# Design review: a minibinder against HypA

## The starting design and how it sits

The starting design is a 72-residue minibinder against the hydrogenase maturation factor HypA from Actinomycetes.

Target sequence: MHELGITQGIAEAVLDAVADARVTCVHLEIGRLSGVVADSVRFCFDLVAEGTALEGARLEIAEPAGWGACRDCGNEFDVTGPIALCRCGGGDVAVLAGRELRIRSVEVE

Starting binder: VAAFLAAEAHFERFRRRIRRKREERGEHPVARPYRRGGRRYYELNFEIPLEDVDPADDAPILFYLVMRRILA

Structure prediction before any mutation:
């Protein structure tokens, strides 16, 4: 797991994008198929944000569910694990949602 | 002291590496201001590539950040 490095990368991107603004909230998307644990990111954020313009900011995390489409039969279905199999037996599945690791927006003063 | 300075150096190398990888891809966070409910926001919609982060970086980064907090 590498949530600390990921959280540091998030902080760097926010600070680069909104330099000289005090950030009060960061809105993230962490998809359920990303392999990133949202609670670990919350813990890391407190440590990473200290001493920066992000210190004291709230962290709002959406966790989009996995969603896939079979390329063989076109069936769309929930994807709950790292390997997706269509009920038709096909394993060629396009993941349409659930792998997000994204900074959606930030709130500033 | 030597361990803390080594961790600080590792932390700075990590930061430079992540920035360099973003630059190689032409990725730059772009913030679009907007307002909602009397509050000010910036929309980023910026994806963080998981592959840029090595799990081996976590321990030295953690050590540095914890020690920095303790020594503050």

Binder residues 40 to 48 run along the target strand spanning L101 to V108, paired through backbone hydrogen bonds. The binder's first helix lies against target G5, Q8, E12 and D16, while its second covers target H2 and L4 and reaches L47 and E50.

All structures and effects here are computed, not measured, and come from comparing predicted interfaces. Each round modifies the current lead, meaning the best design so far.

## The strand pairing and the second helix

Round 1 tests N45I, and the predicted verdict is strongly detrimental. Binder N45 makes backbone hydrogen bonds with target I103 and R104. The isoleucine variant cannot be placed reliably, so there are no new contacts to explain the loss. The starting design stays.

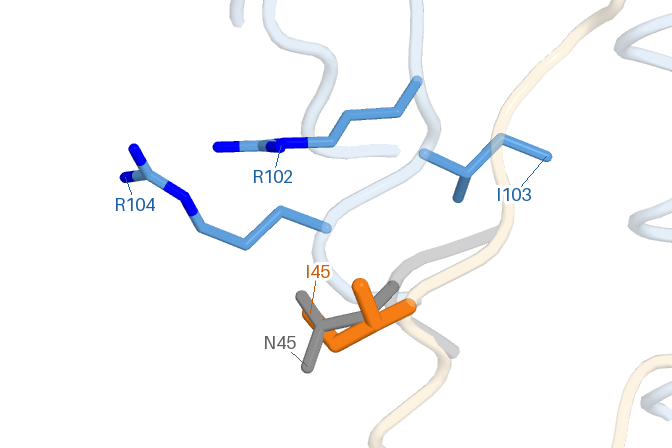
Binder change N45I, with the old side chain in gray, the new one in orange and target R102, I103 and R104 in blue. Only one of the repeated predictions is pictured each time, with dashes for its possible hydrogen bonds; the discussion ignores those that don't recur across predictions.

What I61M does in round 2 is boost predicted binding. Binder I61 touches only target L4, whereas methionine also reaches Q8, plausibly because it is longer and more flexible. Nearby, binder L65 trades target V48 for L4, and binder V66 picks up target L47. This variant becomes the current lead.

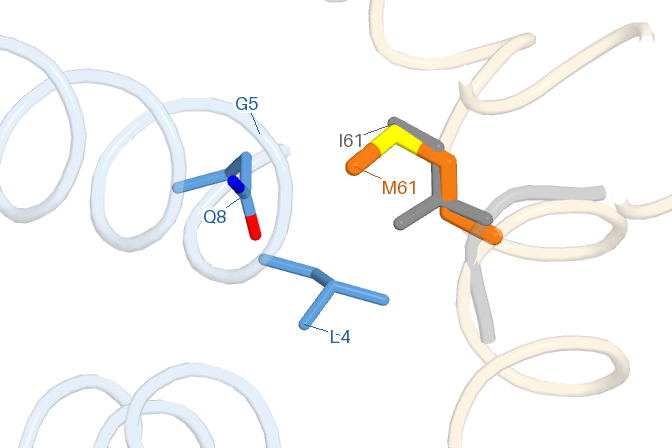
I61M beside target L4, G5 and Q8.

Here is the call for R69L in round 3: predicted binding is down. In the current lead, binder R69 forms salt bridges with target D46 and E50 and hydrogen-bonds to the D46 backbone. Leucine retains only the packing against E50, suggesting that this acidic patch prefers a positive partner. R69 stays.

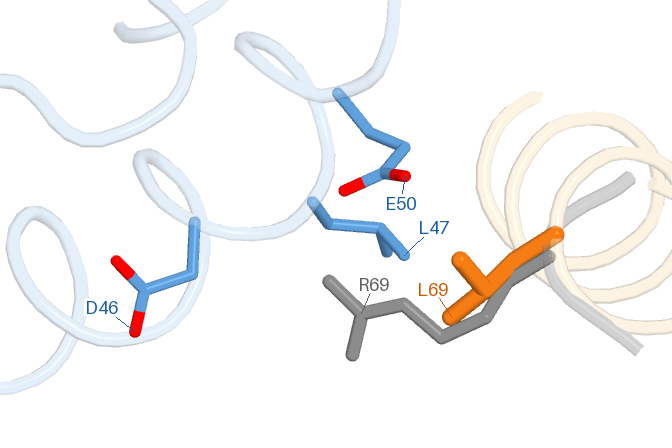
R69L with target D46, L47 and E50.

In silico, round 4's L62F should leave affinity about the same. Binder L62 rests on target L4, and the phenyl ring extends that contact to F43 and L47. The wider hydrophobic footprint brings no clear benefit, and the change is set aside.

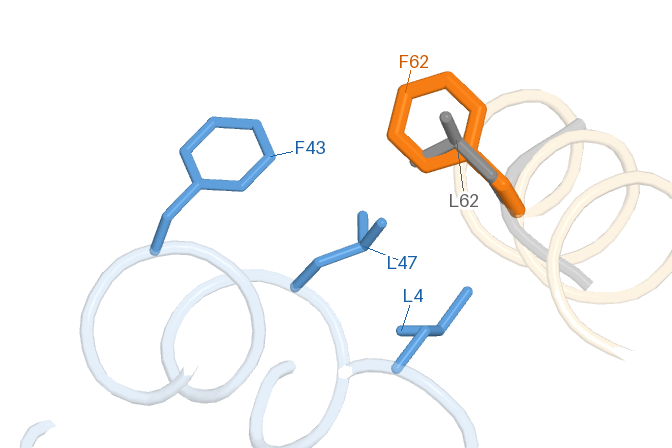
L62F with target L4, F43 and L47.

Round 5 assesses N45L, and the computed verdict is strongly detrimental. Leucine preserves the backbone bonds to target I103 and R104. Despite gains elsewhere, binder Y42 loses its packing against target V106, and binder E47 its bond to the target L101 backbone. The pairing may be subtly disturbed, but the contacts do not explain so large a drop. N45 stays.

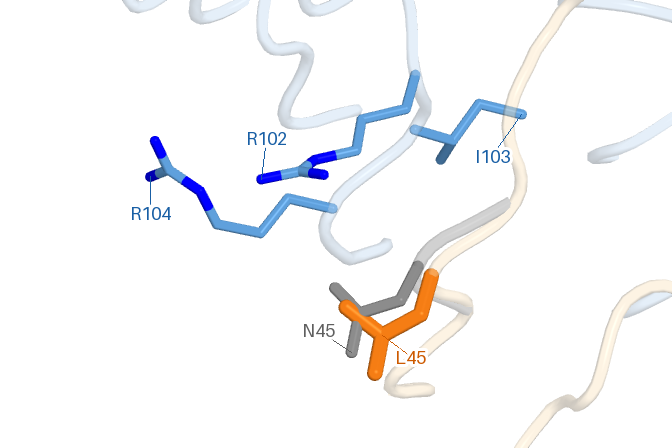
N45L opposite target R102, I103 and R104.

What L65V does in round 6 is sharply reduce predicted binding. Valine still touches target L4 and L47, but binder D58 loses its packing and hydrogen bond to L4, and binder V66 loses L47. A shorter, beta-branched residue, less suited to helices, may alter how the second helix seats. L65 is retained.

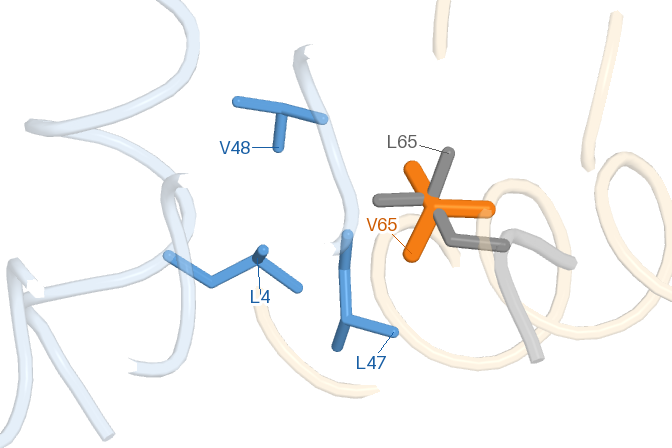
L65V near target L4, L47 and V48.

## The first helix and the paired strands

The call for F14Y+R39E in round 7 is that modelled binding is far down. At binder position 14, tyrosine keeps the packing against target G5 and Q8 and adds a hydrogen bond to the G5 backbone. At 39, glutamate replaces a salt bridge to target E107 with a close pair of negative charges. Repulsion is a plausible cause, though neither change is tested alone. Both are dropped.

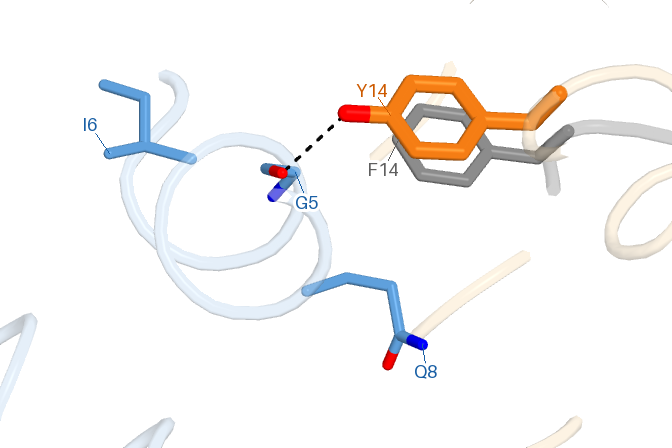
F14Y beside target G5, I6 and Q8.

In silico, round 8's R22K+P55H should lower affinity greatly. In the current lead, binder R22 lies against target A13 and binder P55 against target H2. The variant yields no dependable bound arrangement, so the loss cannot be traced to either change. Neither is kept.

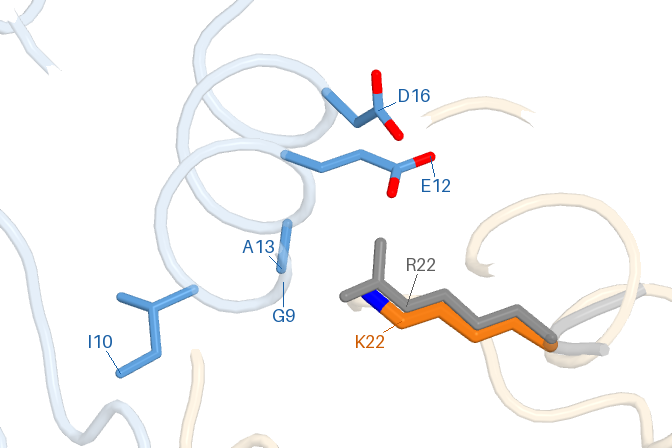
R22K with target G9, I10, E12, A13 and D16.

Round 9 evaluates F46P, and the predicted verdict is severely detrimental. Binder F46 contacts target A13 and shares backbone hydrogen bonding with target I103. The variant's placement is uncertain, but proline lacks both the aromatic ring and a backbone NH, so it probably disrupts the strand. F46 stays.

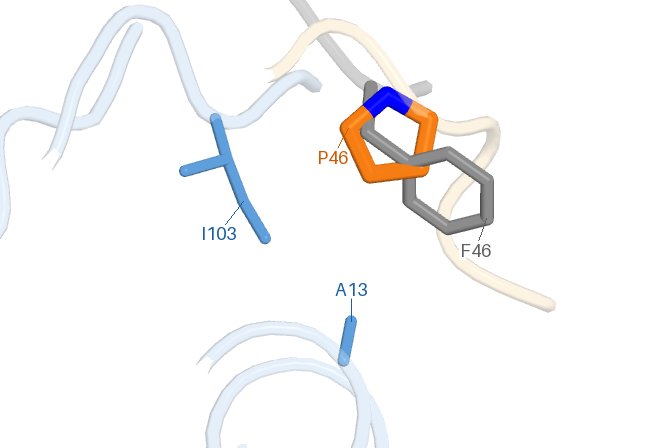
F46P with target A13 and I103.

What R40F does in round 10, basically, is leave predicted binding as it was. The backbone bond to target V108 survives, while packing against V108 and a hydrogen bond to the target E109 backbone disappear. The main chain seems to matter more than the side chain here. The current lead is unchanged.

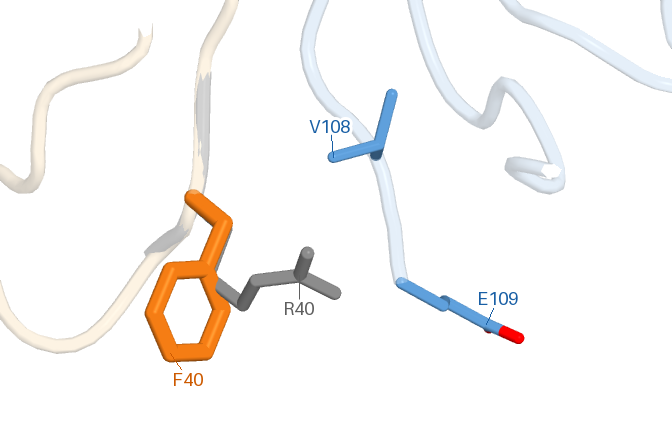
R40F beside target V108 and E109.

Here is the call for E8K+Y41M in round 11: predicted binding is up. Binder position 8 has no lasting target contact in either form. Binder Y41 touches target V106 and E107, and methionine keeps only E107. Meanwhile, binder R40 gains packing against target E109, and binder D58 a hydrogen bond to the target H2 backbone. These gains, or a better charge match to an acidic target, may contribute, but the credit cannot be divided. Both changes enter the current lead.

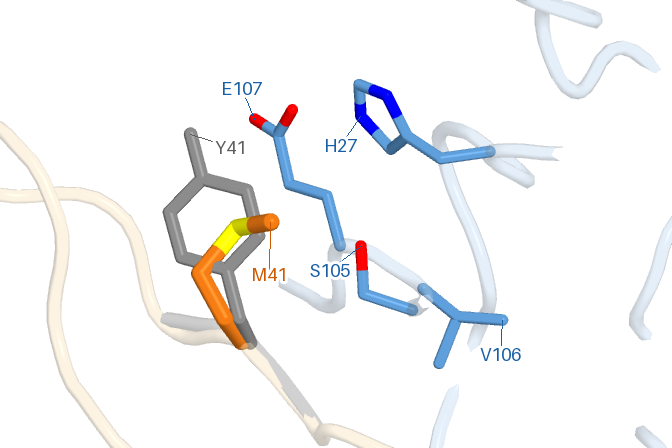
Y41M with target H27, S105, V106 and E107.

## The loops and their neighbors

In silico, round 12's L50W+L65Y should lower affinity substantially. Tryptophan at binder position 50 meets target I6 and L101, as leucine does. Tyrosine at 65 keeps target L4 and L47, adding V48 and a hydrogen bond to Q8. However, binder D58 loses target M1 and its bond to L4, and binder V66 loses target L47. The resemblance to L65V suggests an unsettled second helix, although the tryptophan could also be responsible. Both are dropped.

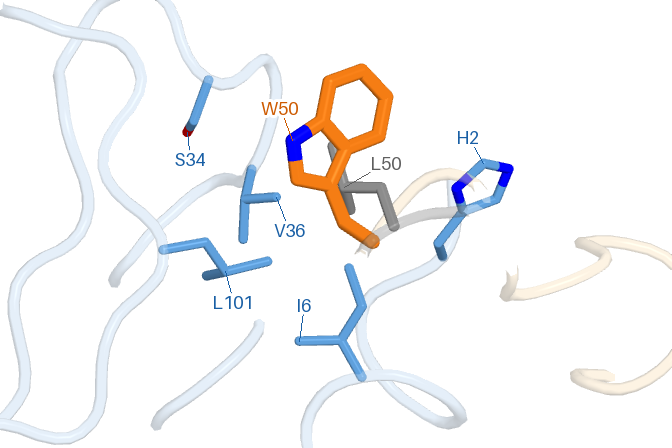
L50W among target H2, I6, S34, V36 and L101.

Round 13 tests L44I, and the computed verdict is inconsequential. Isoleucine keeps the contact with target I103 and the backbone bond to R104, while exchanging target A17 for V106. Either aliphatic shape appears to fit, and L44 stays.

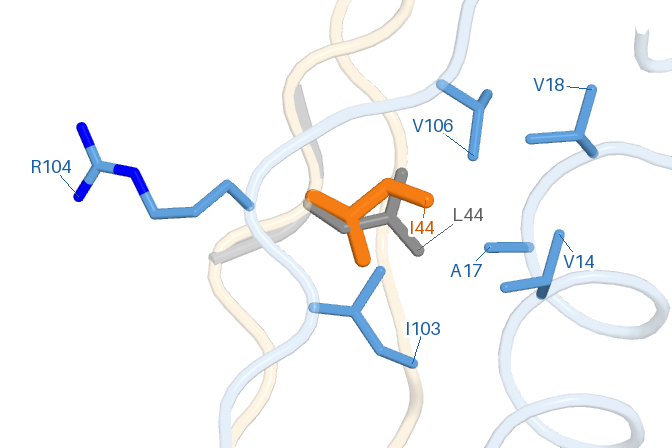
L44I with target A17, I103, R104 and V106.

What Y42R+L62A does in round 14 is leave expected binding roughly as it was. Arginine at binder position 42 gives up target V18 for a salt bridge with D20, preserving the V106 and V108 contacts. Alanine at 62 only grazes target L4. Both changes may be tolerated, or their effects may cancel. Neither is adopted.

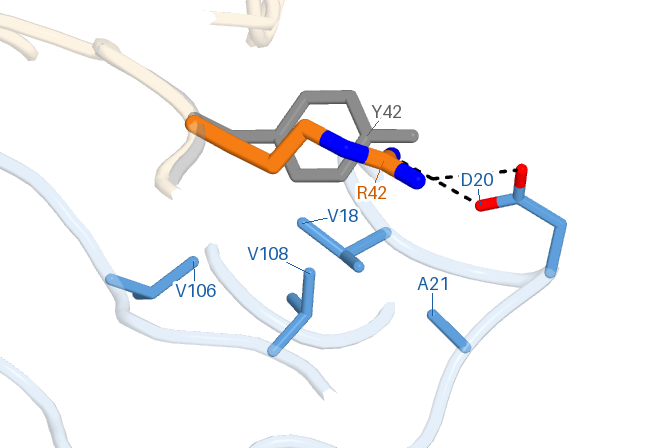
Y42R with target V18, D20, V106 and V108.

For V53Y in round 15, the call is that predicted binding is up. Binder V53 covers target G5 and I6, and tyrosine also reaches G9. The two glycines leave an open patch of helix that probably suits a flat ring. Among other shifts, binder F46 gains packing against target I103 and binder L50 against target H2, while some hydrogen bonds to the target backbone lapse. V53Y joins the current lead.

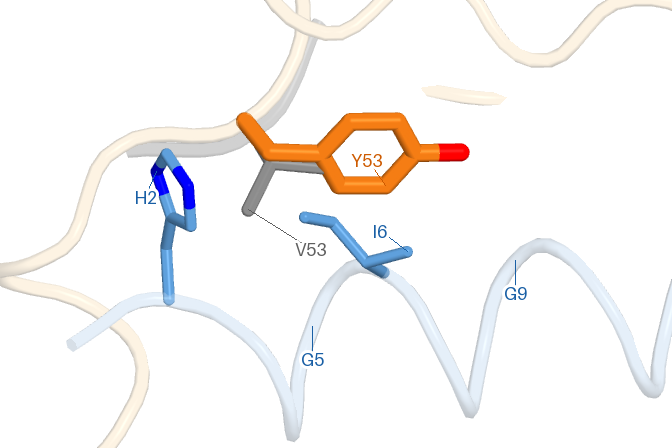
V53Y beside target H2, G5, I6 and G9.

In silico, round 16's P29R should not appreciably alter affinity. Binder P29 sits against target A13 and A17, whereas arginine finds no stable partner. Binder R19 and R22 gain salt bridges to target D16, perhaps offsetting the lost packing. P29 stays.

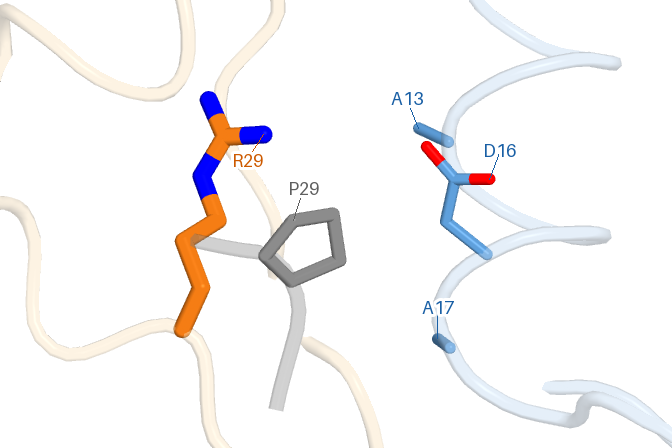
P29R near target A13, D16 and A17.

## The whole interface

The best design is the round 15 lead, E8K+Y41M+V53Y+I61M. It is predicted to bind far better than the start, with a confidently modelled interface.

Final binder: VAAFLAAKAHFERFRRRIRRKREERGEHPVARPYRRGGRRMYELNFEIPLEDYDPADDAPMLFYLVMRRILA

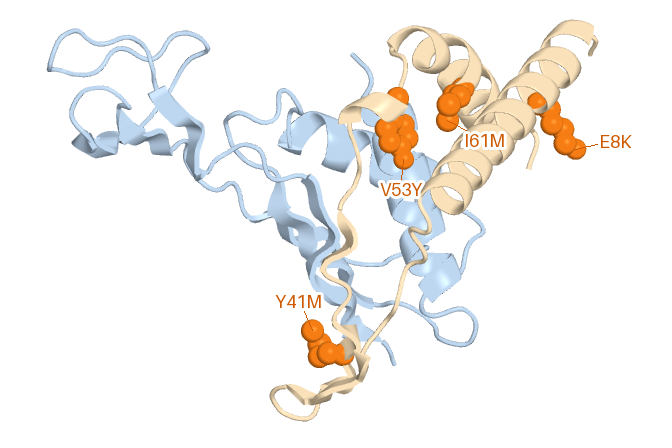
The final complex, with the target in pale blue, the binder in pale orange and side chains that differ from the start as orange spheres.

The predictions favor a binder whose residues 40 to 48 keep their backbone pairing with the target strand, with asparagine at 45 and phenylalanine at 46. Over the target's first helix, they favor an aromatic tyrosine at binder position 53 and a flexible methionine at 61, with binder D58 bonding to the backbone at that helix's start. Leucine suits binder position 65, between target L4 and L47, and a positive arginine suits 69, facing target D46 and E50. Binder K8 and M41 are supported only as a pair.

Binder positions 29, 40, 44 and 62 tolerate the single changes tried, and extra contacts alone do not ensure a predicted gain. The predictions argue against isoleucine or leucine at 45, proline at 46, valine at 65 and leucine at 69. They also disfavor F14Y+R39E, R22K+P55H and L50W+L65Y, whose individual effects remain unresolved.